Design review: a minibinder against a DUF5081 domain-containing protein

The target is a DUF5081 domain-containing protein from Bacillales, and the sequence used here may be a single domain of it.

Target sequence: MTVSMVDTFTPVELYLLLAPFEVKHIFGIPDKITYLLKGEDVFAEGFEMLKNKGVLDGSGNLTDGGGFLIDSLVEYYQSTKYVRLNQLMFAFPKKTSNEVLVMIEIKPQKEYRFERMNKIHALAMMRELFPIISREPGPKETEFLKEELTNEERKRAMVFNPEKNFISMEFFHLEEKTQEASNPAFYKQYLSFEMENKLIMVDVVNEAYYQGSQYALLKLLFDELAFPYKEDK

Starting binder, 83 residues: SKEEVKELLLRAAETDDPDVIRELAYDAIEEWRESGNGTFEELLKFVDEVLDDFGYSDKTKIRILAAIRSIAIGILFAEEFES

Backbone model:
């Protein structure tokens, strides 16, 4: 209770909220079986935690806030597309195109925050959390710059520590599963960070390290998140 | 220990499942930090060296290094909230 944020939830709590739907996997959360193997005591503890957070009342009945949370979690669970950007995991509601459902990894595998938000607020949060998306292009950086790194640059980039000036981007298109796992239409993964005054892009699936552009990075993000280009504030 | 970290990395190198790779990367990072084995930059170099020593391709190294970097940013975010 030392964090001055909205309540966070453990994986056990999230699975308890979705129990009526017999959910076995929530994107970005360890599988339910991980906790079933630990026994019923962890679920009893999760139930008490939900009471303490006001999601359930003292009798164990769902509160109004709990109902809204569950409705949003169902939409998250049912999404056919997910995007992971560092600690943020996005799902896309079917009923509205201007909102996203965001699971925020506060402590990996331990504590998550879950929010429904409009895409303008989501973009503002991304700009706050990921300095690289607000980066100013370098003096020689054209909009379509894409140059393979030399072998020496690649070796340095593979072990370079960018600290927090880094974004890992994973794109899951679950409705396109007729192809093998390495198919870009089904799964794509990129890393981006700045090294030696270059915006480095790593296309993980295609094994490519290259110098890219801020324009191409933002275009990738906006296209995959389906953000509006003209009113991104 | 470094040996435990190595074992986890080798297990991650034997699968194509991104979720499994991520779980093993998490365990490797935690073991590295708990055992006092060095900095994050040193971990990245250790991963590169171990996978080279065992003859794994650049494709495998890229995937594991990507998972480790993705997990490490989450840990840095959590440390910020605790401080």
């Amino acid at each position: 209770m030392t964090v001055s944020m909205v309540d966070t939830f453990t994986p056990v709590e999230l699975y308890l909220l979705l129990a009526p739907f017999e959910v076995k996997h929530i994107f970005g959360i360890p599988d339910k079986i991980t906790y079933l193997l630990k026994g019923e005591d962890v679920f009893a503890e999760g139930f008490e935690m939900l009471k303490n957070k006001g999601v359930l009342d003292g009798s164990g009945n769902l509160t109004d806030g709990g109902g809204f949370l569950i409705d949003s979690l169902v939409e998250y669970y049912q999404s056919t597309k997910y995007v992971r950007l560092n600690q943020l995991m996005f799902a896309f509601p079917k009923k509205t195109s201007n909102e996203v459902l965001v699971m925020i990894e506060i402590k990996p595998q331990k504590e998550y925050r879950f929010e429904r938000m409009n895409k303008i607020h989501a973009l503002a949060m991304m700009r706050e959390l990921f300095p690289i998306i607000s980066r100013e292009p370098g003096p020689k950086e054209t909009e379509f710059l894409k140059e393979e790194l030399t072998n020496e640059e690649r070796k340095r980039a593979m072990v370079f520590n960018p600290e927090k000036n880094f974004i890992s981007m994973e794109f899951f298109h679950l409705e396109e599963k007729t192809q093998e796992a390495s198919n870009p239409a089904f799964y794509k993964q990129y890393l981006s960070f700045e090294m030696e005054n270059k915006l480095i892009m790593v296309d993980v699936v295609n094994e490519a390290y290259y110098q890219g552009s801020q324009y191409a990075l933002l275009k990738l993000l906006f296209d995959e998140l389906a953000f509006p280009y003209k009113e991104d504030k | 220990s470094k040996e435990e970290v190595k074992e986890l990395l080798l297990r991650a190198a034997e699968t194509d499942d991104p979720d499994v790779i991520r779980e093993l990367a998490y365990d490797a990072i935690e073991e590295w930090r708990e055992s006092g084995n060095g900095t994050f930059e040193e971990l990245l170099k250790f991963v590169d060296e171990v996978l080279d020593d065992f003859g794994y391709s650049d494709k495998t190294k890229i995937r594991i290094l990507a998972a480790i970097r993705s997990i490490a940013i989450g840990i840095l975010f959590a440390e910020e909230f605790e401080s």

The site spans strands, loops and short helices of the target. It mixes hydrophobic residues, including M158, V159, F166 and L191, with charged ones such as R84, E105 and K164. The starting binder meets it with helices 2, 3 and 4.

All structures and outcomes described here come from computation, and none is an experimental measurement. Every substitution is in the binder, and each candidate is built on and compared with the baseline, the best design up to that point.

1. The first candidate combines R to E at position 22 in helix 2 with K to Y at position 45 in helix 3. R22 forms a salt bridge with target E105 while lying against the like-charged R84, and K45 rests on target V159. The predicted effect is negative, so the starting design remains the baseline. Y45 keeps the V159 contact, but E22 only grazes R84. Losing the salt bridge may cost more than relieving the repulsion gains, although the two substitutions cannot be judged separately.

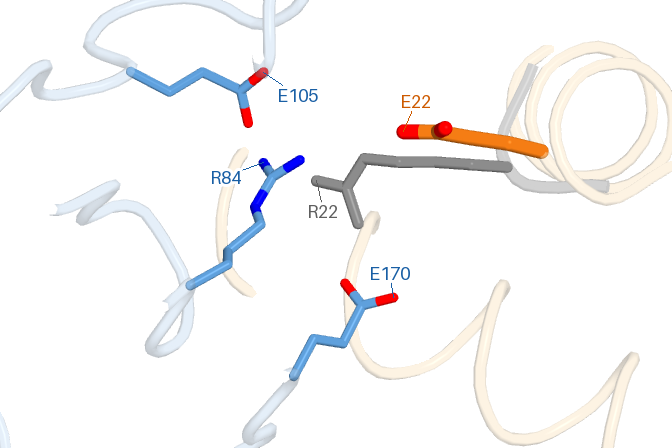
R to E at position 22, with the old side chain in gray, the new one in orange, and target R84, E105 and E170 in blue. Only one of the repeated predictions is pictured each time, with dashes for its possible hydrogen bonds; the text goes by what most predictions agree on, which may be fewer bonds.

2. I to V at position 73 shortens a helix 4 side chain that touches target N86 and K164. The predicted effect is positive, and V73 enters the baseline. Valine keeps only the K164 contact, while binder R22 gains a hydrogen bond to the target backbone at N86. Having one less carbon may let the helix settle more comfortably against these loops.

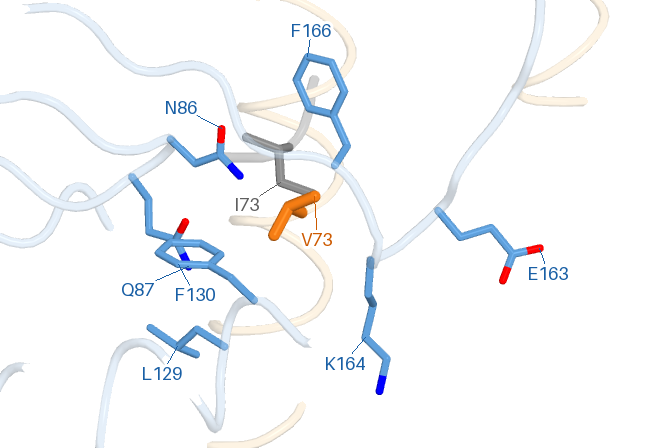
I to V at position 73, with target N86, K164 and F166.

3. Two substitutions come together in helix 4: A to F at position 66 and R to T at position 69. A66 sits on target L191, while R69 hydrogen-bonds to the target backbone at A157, M158 and F160 and lies against P162 and F166. The predicted effect is strongly negative, and neither is kept. F66 spreads onto target S168, E170 and Q189, but T69 loses the backbone bonds. Threonine is probably too short to reach, and phenylalanine may crowd the strands; either or both could be responsible.

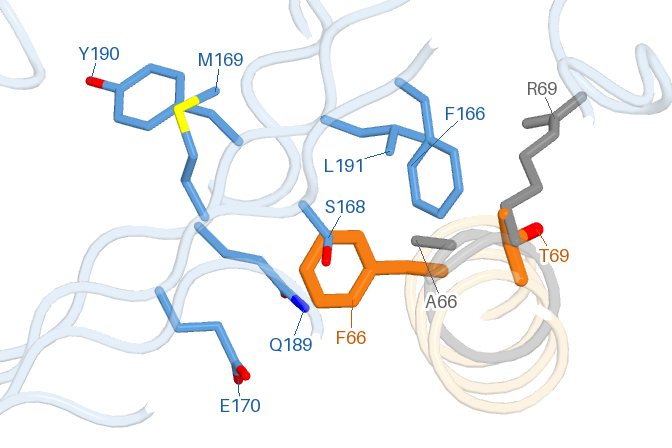
A to F at position 66 and R to T at position 69, with target F166, S168, E170, Q189 and L191.

4. V to M at position 73 replaces the valine resting on target K164. This has a large negative predicted effect, so valine stays. Methionine leaves K164 for target N86, E163 and F166, and binder R22 and S70 lose contacts with N86. The longer side chain seems to disturb the fit around it.

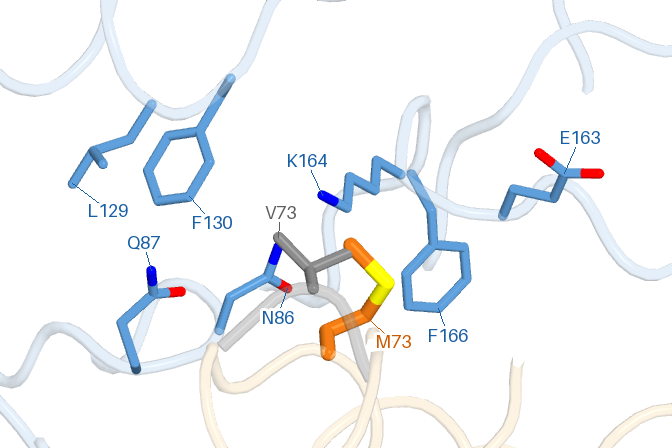
V to M at position 73, with target N86, E163, K164 and F166.

5. In helix 2, P to H at position 18 alters a residue lying against target F172 and Y187. The effect is predicted to be negative, and proline is retained. Histidine touches the same aromatic rings, so the local contacts offer little explanation. A compact, nonpolar residue may simply suit them better.

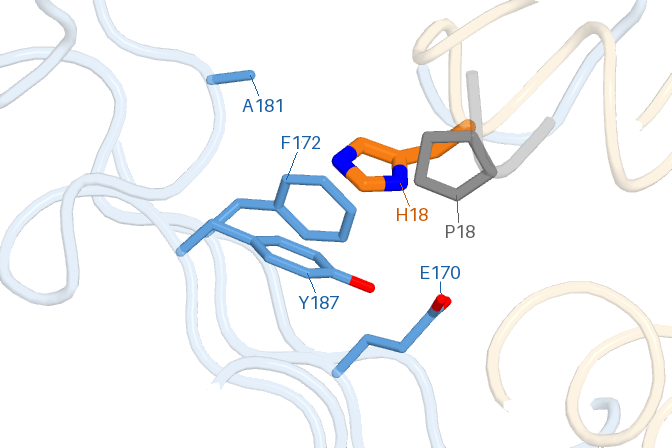
P to H at position 18, beside target F172 and Y187.

6. L to I at position 76 moves the branch point of a helix 4 side chain that contacts target K164. The predicted effect is neutral, leaving the baseline unchanged. Isoleucine makes the same contact, which suggests that either shape can lie along the lysine.

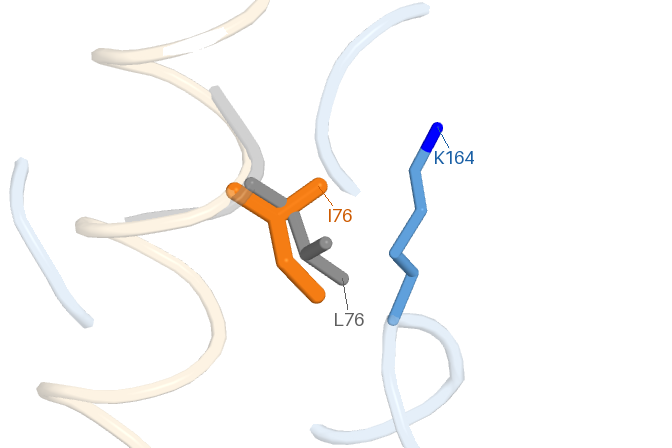
L to I at position 76, beside target K164.

7. This candidate makes the substitution V to L at position 73, where valine meets target K164. The predicted effect is negative, and leucine is dropped. It keeps K164 and also reaches target F166, yet the extra contact brings no net benefit. With isoleucine, methionine and leucine all behind valine, limited room is the likeliest explanation.

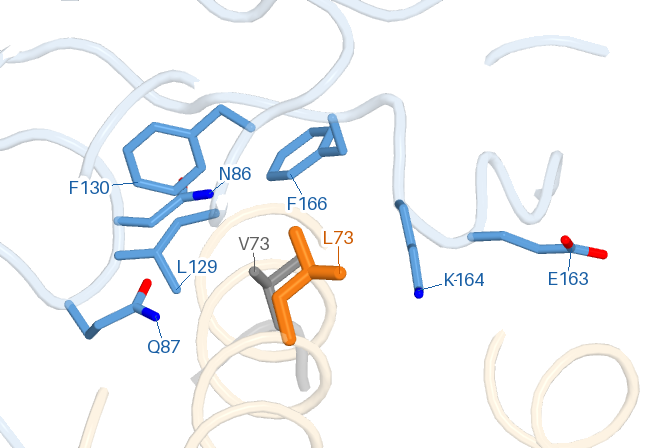
V to L at position 73, with target N86, K164 and F166.

8. D to E at position 58 lengthens an acidic helix 4 residue that leans on target M158. Its predicted effect is negative, so aspartate remains. Glutamate trades that contact for a salt bridge with target R154, while binder I62 leaves target L191 and binder R22 loses its backbone hydrogen bond. The new charge pair apparently fails to repay these losses.

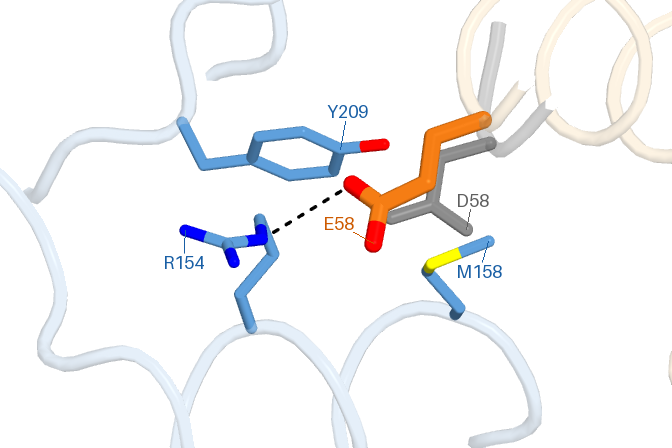
D to E at position 58, with target R154, M158 and Y209.

9. E to D at position 23 shortens a helix 2 residue in contact with target Q109. The predicted effect is strongly negative, and the baseline stands. Aspartate scarcely reaches Q109, and binder R22 and I62 also lose contacts, though binder E82 gains a salt bridge with target K107. Since the charge is unchanged, the likely causes are shorter reach and aspartate's weaker preference for helices.

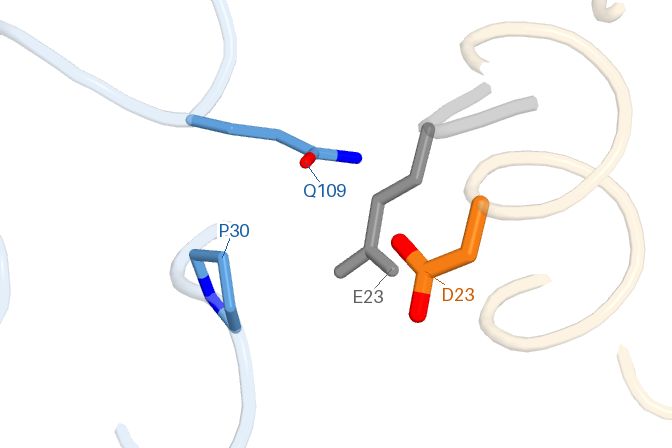
E to D at position 23, near target P30 and Q109.

10. R to K at position 69 exchanges the helix 4 arginine that hydrogen-bonds to the target backbone at A157, M158 and F160. Here the predicted effect is positive, and K69 is carried forward. Lysine preserves those bonds and the packing against target P162 and F166, so the contacts alone do not explain the gain. Its smaller charged tip may fit more neatly among the backbone carbonyls.

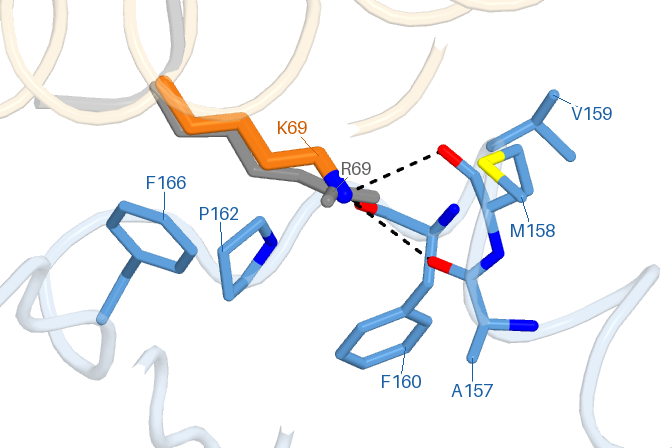
R to K at position 69, with target A157, M158, F160, P162 and F166.

11. L to F at position 65 puts a ring in helix 4 where leucine rests on target M158. A large negative effect is predicted, and leucine is kept. Phenylalanine still meets M158, but hydrogen bonds from binder E23 to target Q109 and from binder K59 to target V205 disappear. Such scattered losses suggest that the ring shifts how the whole binder sits.

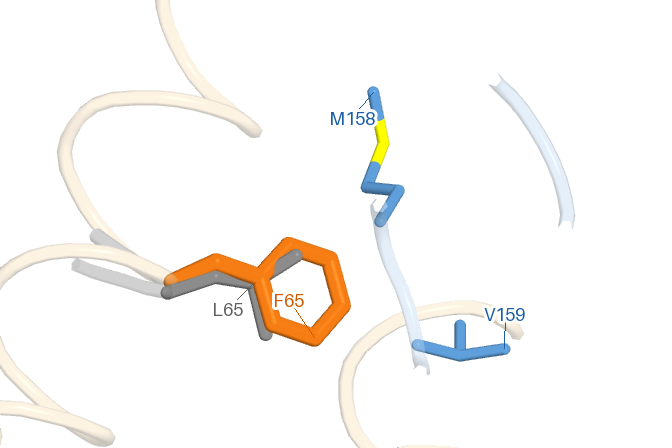
L to F at position 65, beside target M158 and V159.

12. K to A at position 59 trims a helix 4 lysine that hydrogen-bonds to the target backbone at V205 and lies against V205 and E207. The predicted effect is negative, so K59 stays. Alanine only brushes E207, and binder E41 and S70 lose hydrogen bonds too. The long side chain probably helps secure this edge of the interface.

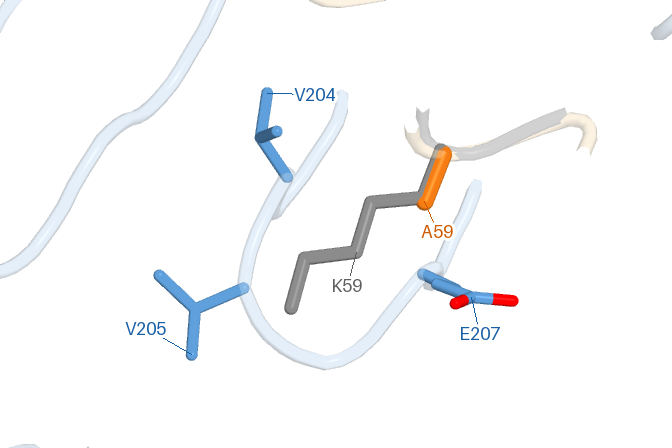
K to A at position 59, with target V204, V205 and E207.

13. A to T at position 66 enlarges the residue facing target L191, with no accompanying substitution. The effect is predicted to be strongly negative, and alanine remains. Threonine adds a contact with target V204, but binder I62 moves off L191, and binder E23 and S70 lose hydrogen bonds. Even a modest increase in bulk appears to disrupt the close approach of helix 4.

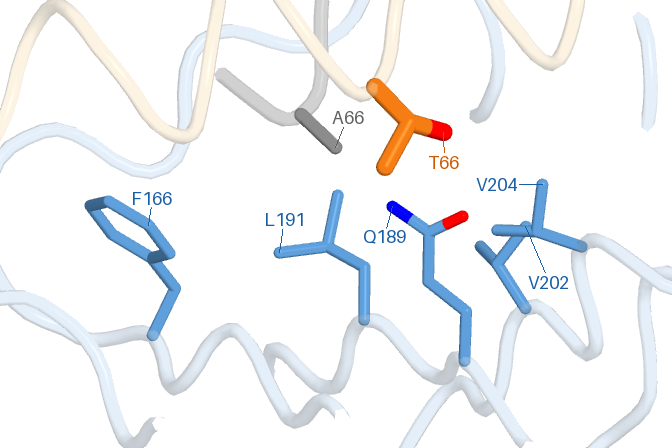
A to T at position 66, with target L191, V202 and V204.

14. I to L at position 62 reshapes a helix 4 residue touching target M158 and L191. The predicted effect is essentially neutral, and the baseline keeps isoleucine. Leucine holds both contacts and adds target V202, V204 and Y209. This hydrophobic patch seems to accept either isomer, with no evident reward for touching more of it.

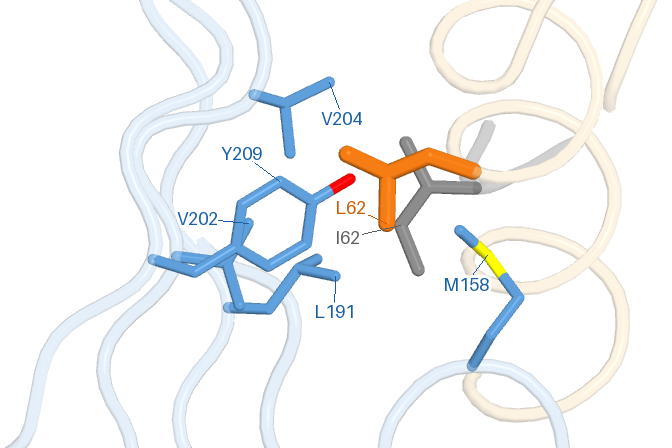
I to L at position 62, with target M158, L191, V202, V204 and Y209.

15. This candidate pairs D to N at position 19 in helix 2 with F to W at position 77 in helix 4. D19 only skims target H25 and G28, while F77 sits against target Q87, I104 and L129. Together they have a positive predicted effect, and both join the baseline. N19 stays in marginal contact, now with target F27, G28 and R84. W77 lies against target L129 and K164 and hydrogen-bonds to the L129 backbone, which a phenylalanine ring cannot do. That bond is a plausible benefit, as is removing the charge at position 19, but neither substitution is tested alone.

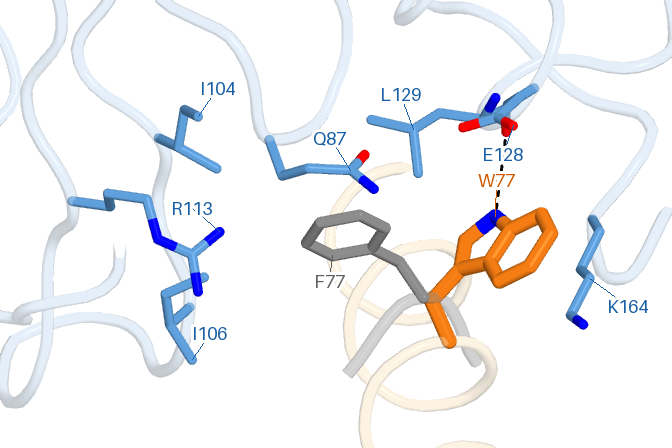
F to W at position 77, with target Q87, I104, L129 and K164.

16. A to R at position 66 places a long, charged side chain where alanine meets target L191. The predicted effect is negative by a wide margin, and the substitution is discarded. Arginine forms a salt bridge with target E170 and a hydrogen bond with target S168, but binder R22, D27 and S70 all lose hydrogen bonds. As with the other replacements here, added bulk probably unsettles the surrounding interface.

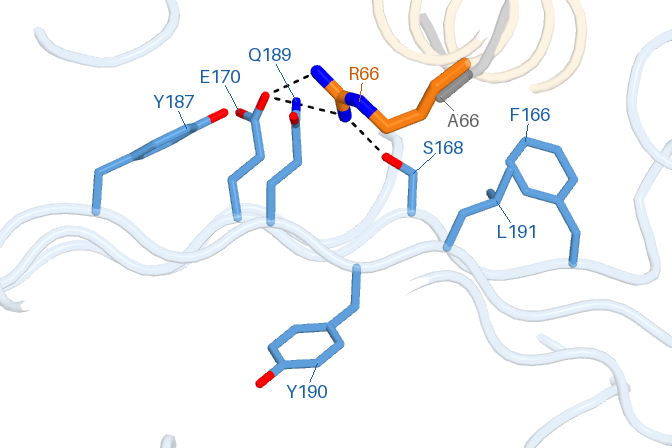
A to R at position 66, with target S168, E170, Q189 and L191.

The best design overall is candidate 15, which is predicted to be far better than the start and has a confidently modelled interface. It carries D to N at position 19, R to K at position 69, I to V at position 73 and F to W at position 77.

Final binder sequence: SKEEVKELLLRAAETDDPNVIRELAYDAIEEWRESGNGTFEELLKFVDEVLDDFGYSDKTKIRILAAIKSIAVGILWAEEFES

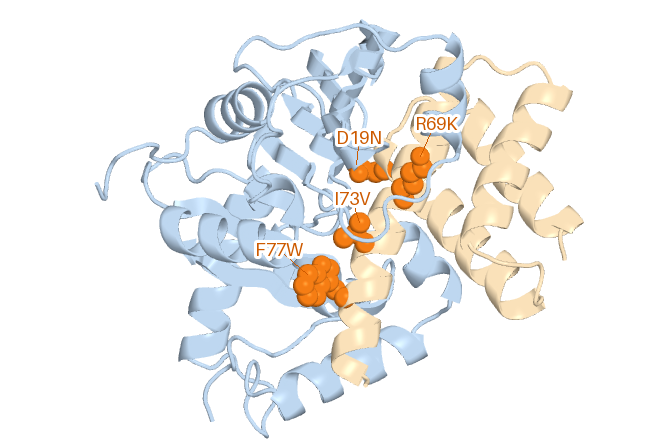
The whole final complex, with the target in pale blue, the binder in pale orange and the side chains that differ from the start as orange spheres.

Against this target, the predictions favor a closely seated helix 4 with alanine at position 66, valine at 73 and leucine rather than phenylalanine at 65. Positions 62 and 76 accept either leucine or isoleucine. Around this packing, they favor side chains that donate hydrogen bonds to the target backbone: lysine at 69 for target A157, M158 and F160, and lysine at 59 for target V205. Tryptophan at 77 fits the same pattern, though it is supported only together with asparagine at 19.

On helix 2, the favored arrangement has proline at 18 against target F172 and Y187, glutamate at 23 beside target Q109 and, less certainly, arginine at 22 paired with target E105. The predictions argue against adding bulk at binder positions 65, 66 and 73, shortening the side chains at 23 and 59, and lengthening the aspartate at 58. New salt bridges at 58 and 66 both accompany poorer predicted binding, so a local gain should be weighed against what the rest of the interface loses.